User: The target is a protein-tyrosine-phosphatase from Planococcaceae.

Target sequence: MTMSRTTYEPLIDGKVYMGGIDAIEEAYEKENIDQFFDLRGSKDELPHDKSVDASLRDGNEVEDLRDAATRMKEALEEGKTIYFHCNTGRGRTGAMAAALLMELGEVETVEEAMERAKEARDVVSIRPNFEEALQTMYPKK

Starting nanobody, numbered sequentially along its chain: EVQLVESGGGLVQTGDSLRLSCAASGSKRIFLQVAWFRQAPGKQRELVARVAFLGKAVYADFAKVRFTISRDTAKQTVYLQMSSLRPEDTAVYYCAVELGPELYWGQGTQVTVSS

Co-folded model of the target and the binder:
């Protein structure tokens, strides 16, 4: 485990960012983030005035990913710049990145989506339960 | 409410080119994906091409070489440049845009390609 909590990368430069919880203030200042999406499965409080709760819960992965994706798409349709994170920006964050790429039509398969997420943020490491959820949401045709 | 108006269709000959336009109005929101579909008489509506949020274009096999989709987000306009038209391209062409959970359609523009 390195400094992943304190780093962030663009998924879509100028529009969509992802990273660790400790990179929020830097991203806010440098990228003009309009809305943060907190993906942590549980939390005592939100880390920023512009944060919203978008928990990706174990055992509810498909529903939670769909809800978060819908809200992020709405933010993008309004012209907002967004940032999503968990603690380290690796697991839940990577799964969310893959789901959003599928929802925006940028990739054709979950495998491609996960590859693109890892290319954007090298520390991405999507857990098996979230990978299974992605395959359920976006089955091969 | 979002309204889409297609234009640029018409009667042309085999080998001709046409440029279709689709003007969107009624919303200040950014469309995440935009597309052209077509429907020939007696057939199902089929995708011609779509443009993803970042500008990635995806084409049906019949369109890959001959058609080009593009968008101008500032003008809220979607284009389809069609070249080397054939009689089998005869159809009503519809634009579509994604906004929220909804897909919005234009009224369509007729393209007729004669021998």
């Amino acid at each position: 485990m390195t400094m992943s909590r304190t780093t962030y990368e663009p998924l879509i430069d100028g529009k969509v960012y992802m990273g660790g919880i400790d990179a929020i203030e830097e991203a806010y200042e440098k990228e003009n983030i309009d809305q943060f999406f907190d993906l942590r499965g549980s939390k005592d409080e939100l880390p920023h005035d512009k944060s919203v709760d978008a928990s990706l819960r174990d055992g509810n992965e498909v529903e939670d990913l769909r809800d978060a994706a819908t809200r992020m798409k709405e933010a993008l349709e309004e012209g907002k710049t967004i940032y999503f994170h968990c603690n380290t920006g690796r697991g839940r964050t990577g799964a969310m990145a893959a789901a959003l790429l599928m929802e925006l039509g940028e990739v054709e398969t979950v495998e491609e989506a996960m590859e693109r997420a890892k290319e954007a943020r090298d520390v991405v490491s999507i857990r098996p339960n979230f990978e299974e959820a992605l395959q359920t949401m976006y089955p091969k045709k | 409410e979002v309204q889409l108006v297609e234009s640029g269709g018409g009667l042309v000959q085999t080998g001709d080119s046409l440029r279709l336009s689709c003007a969107a109005s009624g919303s200040k929101r950014i469309f995440l994906q935009v597309a052209w579909f077509r429907q020939a008489p007696g057939k199902q509506r089929e995708l011609v091409a779509r443009v993803a949020f970042l500008g990635k274009a995806v084409y049906a096999d019949f369109a890959k070489v001959r058609f080009t989709i593009s968008r101008d987000t500032a003008k809220q306009t979607v284009y389809l440049q069609m070249s080397s038209l054939r009689p089998e391209d005869t159809a009503v062409y519809y634009c579509a845009v994604e906004l929220g959970p909804e897909l919005y359609w234009g009224q369509g523009t007729q393209v007729t390609v004669s021998s």

All structures and changes in binding here are computed, not measured.

The first design mutates the binder with R50→S and L99→N. What happens?

Model: R50 hydrogen-bonds to the target's G105 backbone and forms a salt bridge with its E108, while L99 rests against its E77. The modelled interaction gets weaker, so the starting nanobody remains the baseline. Neither new residue keeps a steady contact, probably because serine is too short and asparagine lacks leucine's greasy surface. Either loss could be responsible.

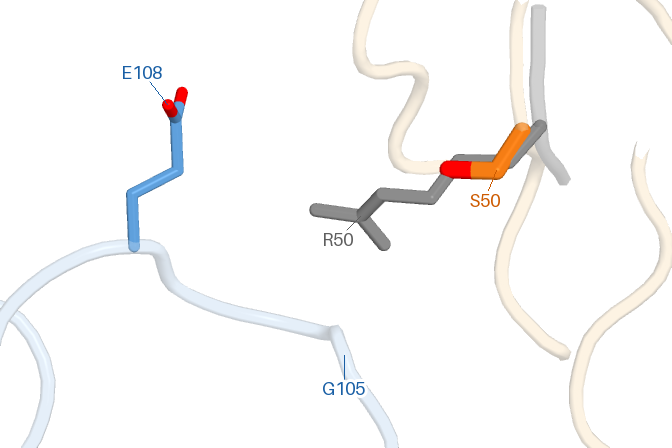
R50→S near target G105 and E108, with the old side chain gray, the new one orange and target residues blue. The close-ups each come from a single predicted structure, whose polar contacts are dashed; only those that persist from model to model count as bonds in the text.

User: What about K56→R with P101→S?

Model: K56 contacts the target's E106, hydrogen-bonds to its backbone, and pairs with E108 and E112. P101 has no steady partner. The modelled interaction gets stronger, making this the baseline. R56 now bonds to the target's G105 backbone and lies against E108, keeping that salt bridge, while S101 grazes T70, K73 and E77. Arginine's broad charged tip may suit this acidic loop, but either mutation could explain the gain.

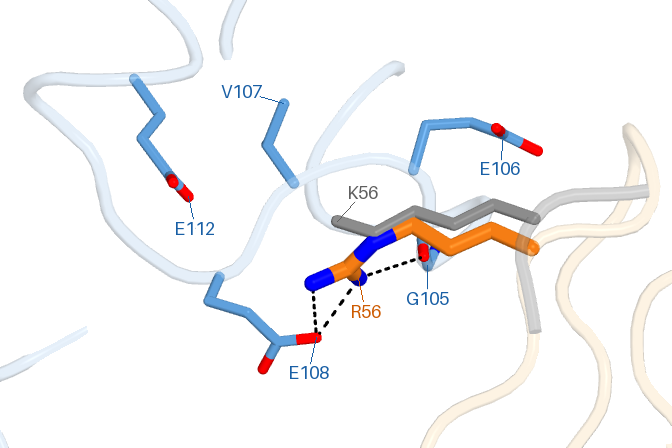
K56→R with target G105, E106, V107, E108 and E112.

User: And V58→F?

Model: V58 only brushes the target's E108. Predicted binding strengthens, and F58 joins the baseline. The ring lies against E108, and the binder's A52 gains contact with E106. Binder R50 and R56 lose their salt bridges to E108 in this model, so the added packing seems to outweigh them.

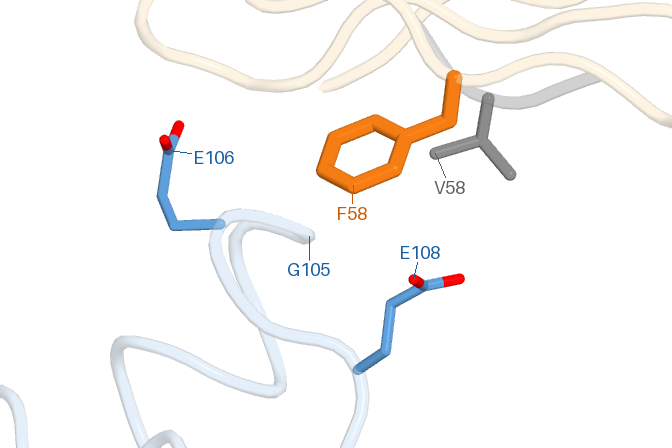
V58→F with target G105, E106 and E108.

User: How does R50→Y with F58→V fare?

Model: R50 touches and hydrogen-bonds to the target's G105, and F58 covers E108. The result is a weaker modelled interaction, so both stay. Y50 and V58 only skim those partners. Valine gives back the packing just gained, which may be explanation enough, leaving tyrosine's own effect unclear.

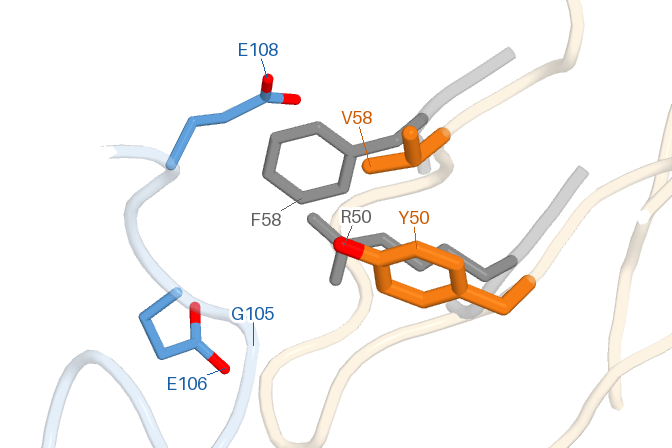
R50→Y and F58→V with target G105, E106 and E108.

User: What do I30→G and L99→A do?

Model: Both old side chains press against the target's E77, and I30 also makes a backbone-to-backbone hydrogen bond with it. The modelled interaction weakens, and the pair is dropped. G30 and A99 hardly reach E77, and that bond disappears. Even a charged glutamate has a carbon stem to pack against, which these small residues probably leave uncovered.

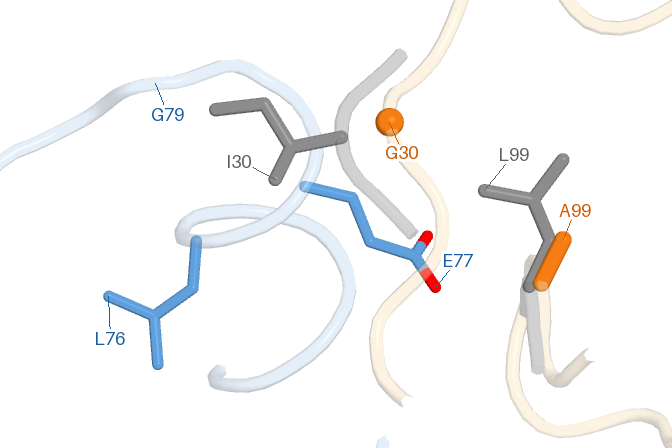
I30→G and L99→A with target L76, E77 and G79.

User: Suppose we combine F58→T and E98→D?

Model: F58 sits against the target's E108, and E98 forms a salt bridge with its K73. Predicted binding is weaker, leaving the baseline unchanged. D98 keeps the bridge, but T58 makes little contact, and binder S101 loses a hydrogen bond it makes to K73 in the baseline. The missing ring is a plausible cause, though the shorter acid may contribute.

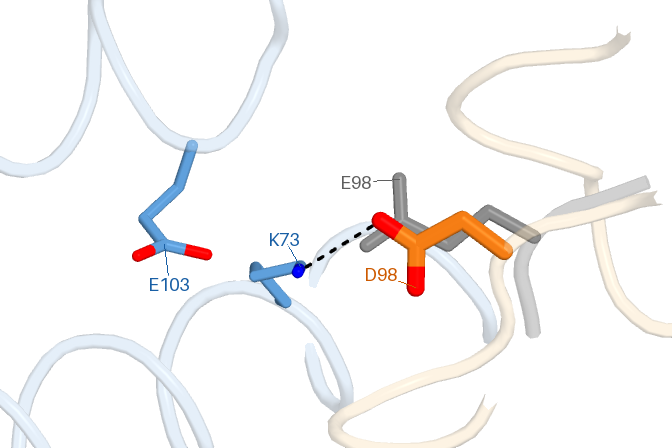
E98→D with target K73 and E103.

User: What about E98→H alone?

Model: This replaces the acid paired with the target's K73. The modelled interaction gets weaker, so E98 stays. H98 finds no steady contact, and binder S101 again loses its bond to K73. Histidine offers no negative charge, which suggests that the charge pairing matters.

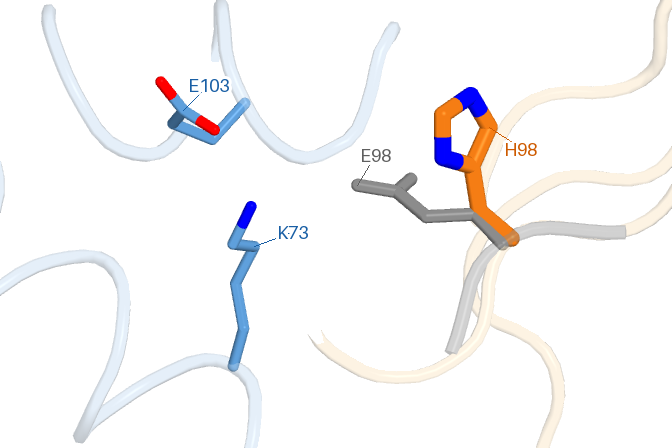
E98→H with target K73 and E103.

User: And L32→R?

Model: L32 nestles among the target's K73, E77 and L104. The modelled interaction becomes much weaker, and leucine is retained. The variant has no reliably predicted placement, so its contacts are unknown. A long positive side chain plausibly fits poorly beside a leucine and a lysine.

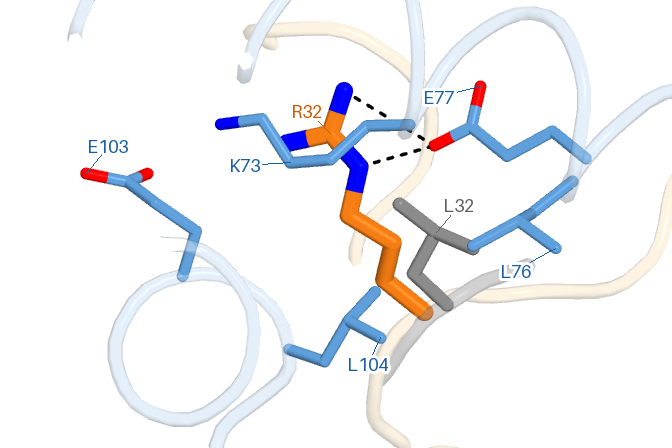
L32→R with target K73, L76, E77, E103 and L104.

User: What happens with R29→F?

Model: R29 lies along the target's E77 and forms a salt bridge with it. Predicted binding weakens sharply, so this is discarded. F29 rests on the target's E78 instead, and binder Q33, F53 and S101 each lose a contact. A rigid, uncharged ring seems ill suited to this acidic patch.

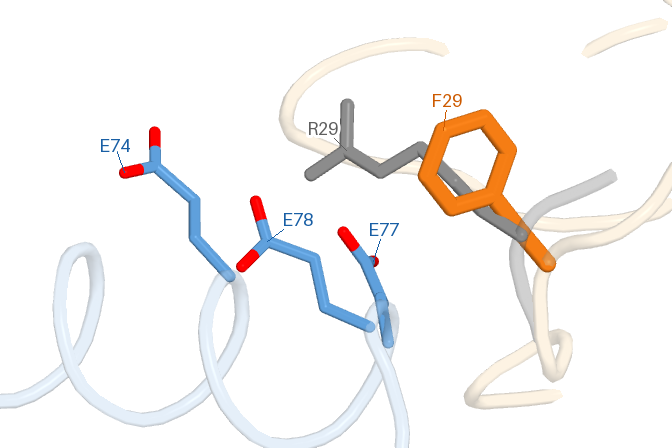
R29→F with target E74, E77 and E78.

User: What about R29→K?

Model: Starting from the same arginine against the target's E77, the modelled interaction is about unchanged, and the baseline keeps R29. K29 still lies against E77, but without the salt bridge. A flexible, positive side chain may matter more than that particular bridge.

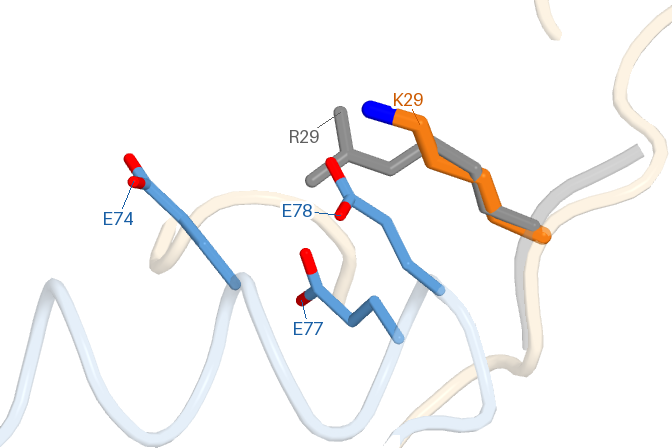
R29→K with target E74, E77 and E78.

User: How about E98→F with G100→Y?

Model: E98 pairs with the target's K73, and G100's backbone hydrogen-bonds to E77. The modelled interaction gets far weaker, and neither mutation is kept. Both rings merely graze E77, both polar links vanish, and binder R29 switches its salt bridge from E77 to E78. Lost charge and added bulk could each contribute.

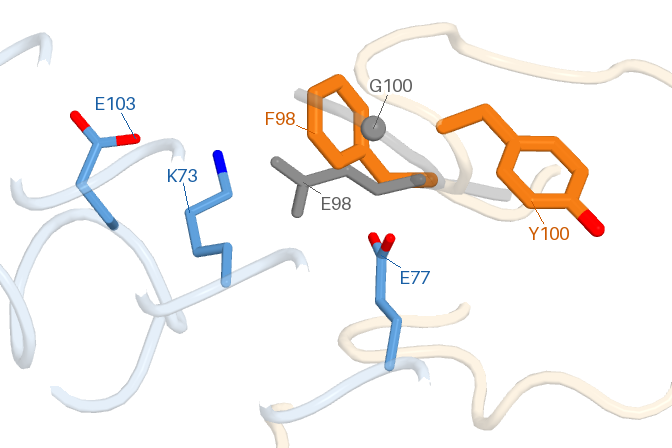
E98→F and G100→Y with target K73, E77 and E103.

User: And L54→K?

Model: L54 touches the target's I12 and E106, and its backbone hydrogen-bonds to E106. Predicted binding is much weaker, so the baseline stands. K54 keeps only the backbone bond, while binder Q33 and S101 lose hydrogen bonds elsewhere. Lysine makes no salt bridge with E106, and its long, charged side chain may be awkward near I12.

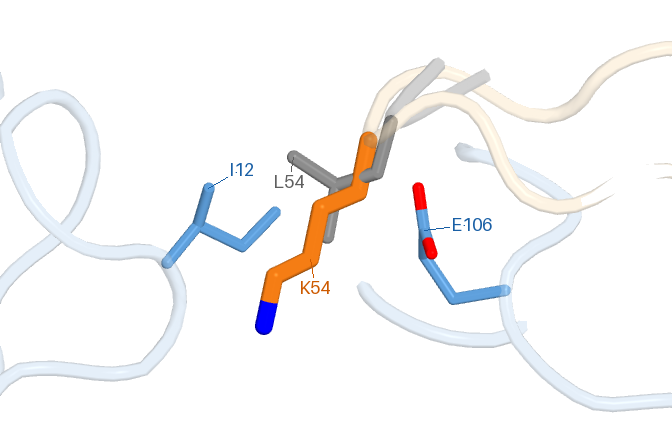
L54→K with target I12 and E106.

User: What do A52→Q and F53→I give?

Model: A52 sits against the target's G105 and E106. F53 contacts I12, L76 and L104, and its backbone bonds to L104 and E106. The modelled interaction weakens greatly, so both originals stay. No dependable binding arrangement emerges. Glutamine might crowd the loop, or isoleucine might underfill the hydrophobic patch, but the two cannot be separated.

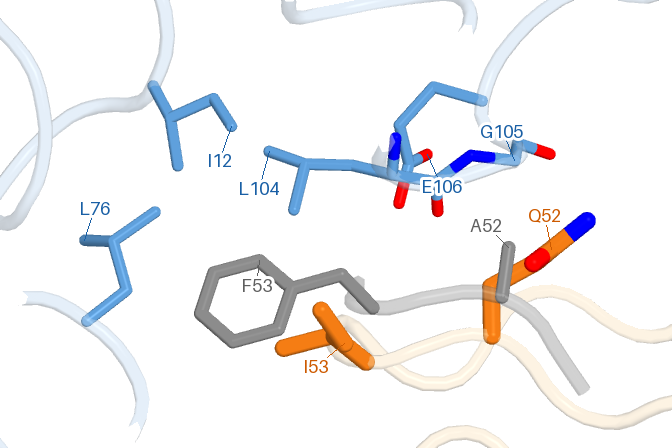
F53→I and A52→Q, overlaid on the earlier design's pose, with target I12, L76, L104, G105 and E106.

User: What about L54→S?

Model: This removes the leucine touching the target's I12 and E106. The modelled interaction gets stronger, and S54 enters the baseline. Serine keeps the backbone bond to E106 and adds another through its hydroxyl. Serine and lysine both give up I12, so that contact looks dispensable, and the likely advantage is a short donor that meets E106.

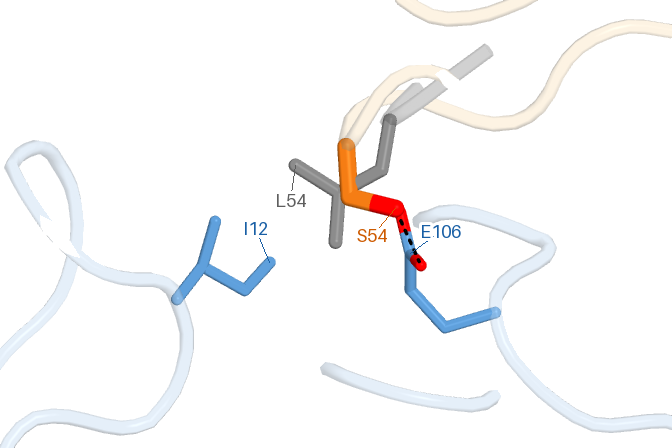
L54→S with target I12 and E106.

User: And R56→I?

Model: In the current baseline, R56 bonds to the target's E106 backbone and pairs with E112, but sits near the positive R116. Predicted binding holds about level, and R56 stays. I56 only brushes E106 and R116. Relief from charge repulsion may offset the lost bonds.

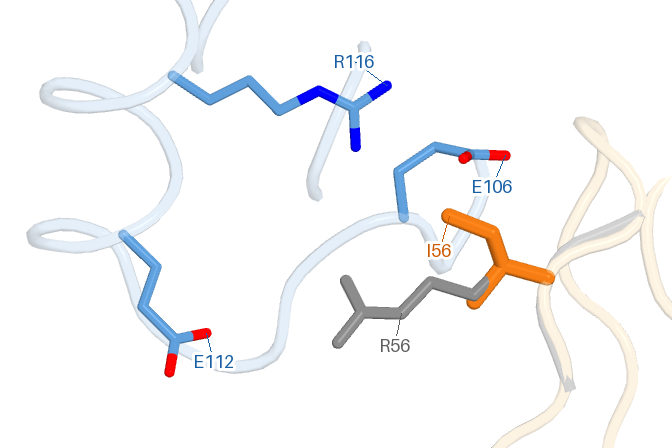
R56→I with target E106, E112 and R116.

User: How does R29→K fare on this baseline?

Model: R29 still lies against the target's E77 and forms its salt bridge. The modelled interaction shows little change, so arginine remains. Lysine again keeps the contact without the bridge, supporting the idea that either positive residue serves.

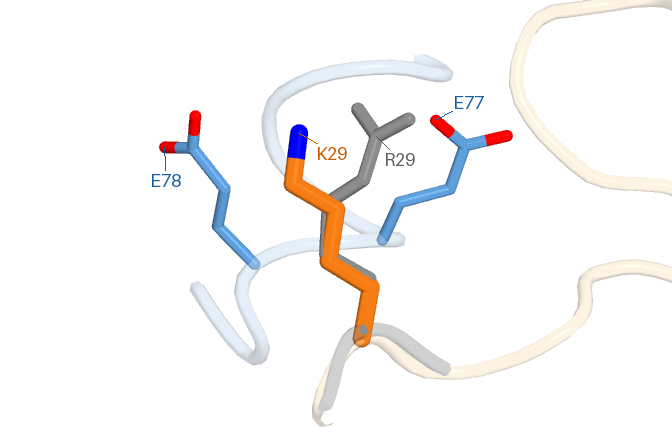
R29→K with target E77 and E78.

User: What about I30→F?

Model: I30 meets the target's E77 through both side-chain packing and a backbone hydrogen bond. The modelled interaction stays about the same, and I30 is kept. F30 preserves both contacts, so the larger ring apparently fits without adding anything.

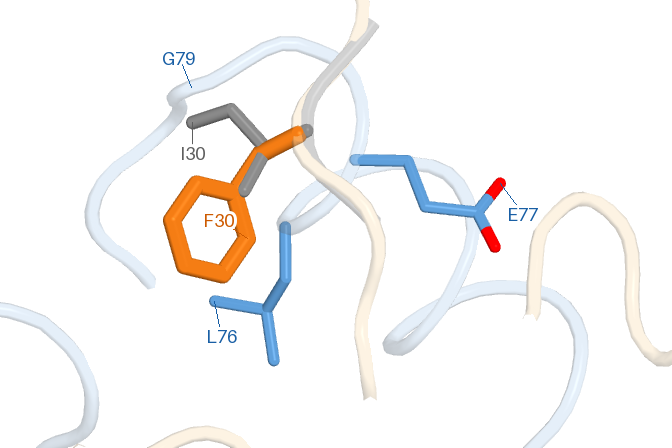
I30→F with target L76, E77 and G79.

User: Which design is best overall?

Model: The one carrying L54→S, K56→R, V58→F and P101→S. Its modelled interaction is far stronger than the starting nanobody's, and its interface is confidently predicted.

Final sequence: EVQLVESGGGLVQTGDSLRLSCAASGSKRIFLQVAWFRQAPGKQRELVARVAFSGRAFYADFAKVRFTISRDTAKQTVYLQMSSLRPEDTAVYYCAVELGSELYWGQGTQVTVSS

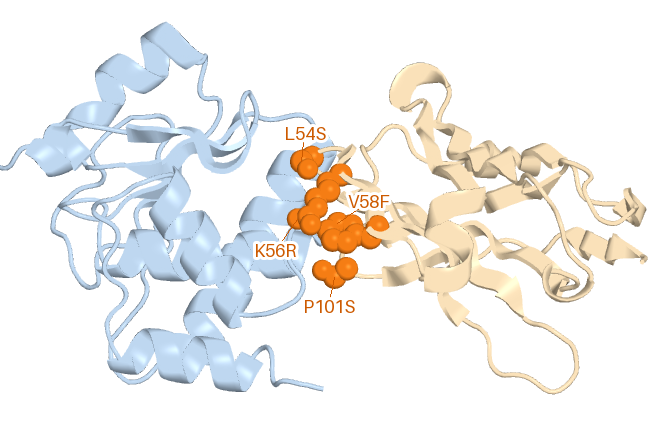
The final complex, with the target pale blue, the binder pale orange and side chains that differ from the start as orange spheres.

User: So what does this target want from a binder?

Model: Along the target helix bearing K73 and E77, the predictions favor arginine or lysine at binder position 29, leucine at 32, a sizeable hydrophobic residue at 30 and an acid at 98. L99, G100 and S101 complete that face, though they were changed only in pairs.

Around the target's L104 to E108, they favor a small hydrogen-bond donor at binder position 54 and an aromatic ring at 58. They also support keeping R50, the small A52, and F53 against the target's I12, L76 and L104, again on evidence from paired mutations. Position 56 accepts arginine or isoleucine.

The changes to avoid, judging by predicted binding, are arginine at 32, lysine at 54, phenylalanine at 29, losing the acid at 98, and shrinking the side chains around the target's E77 together.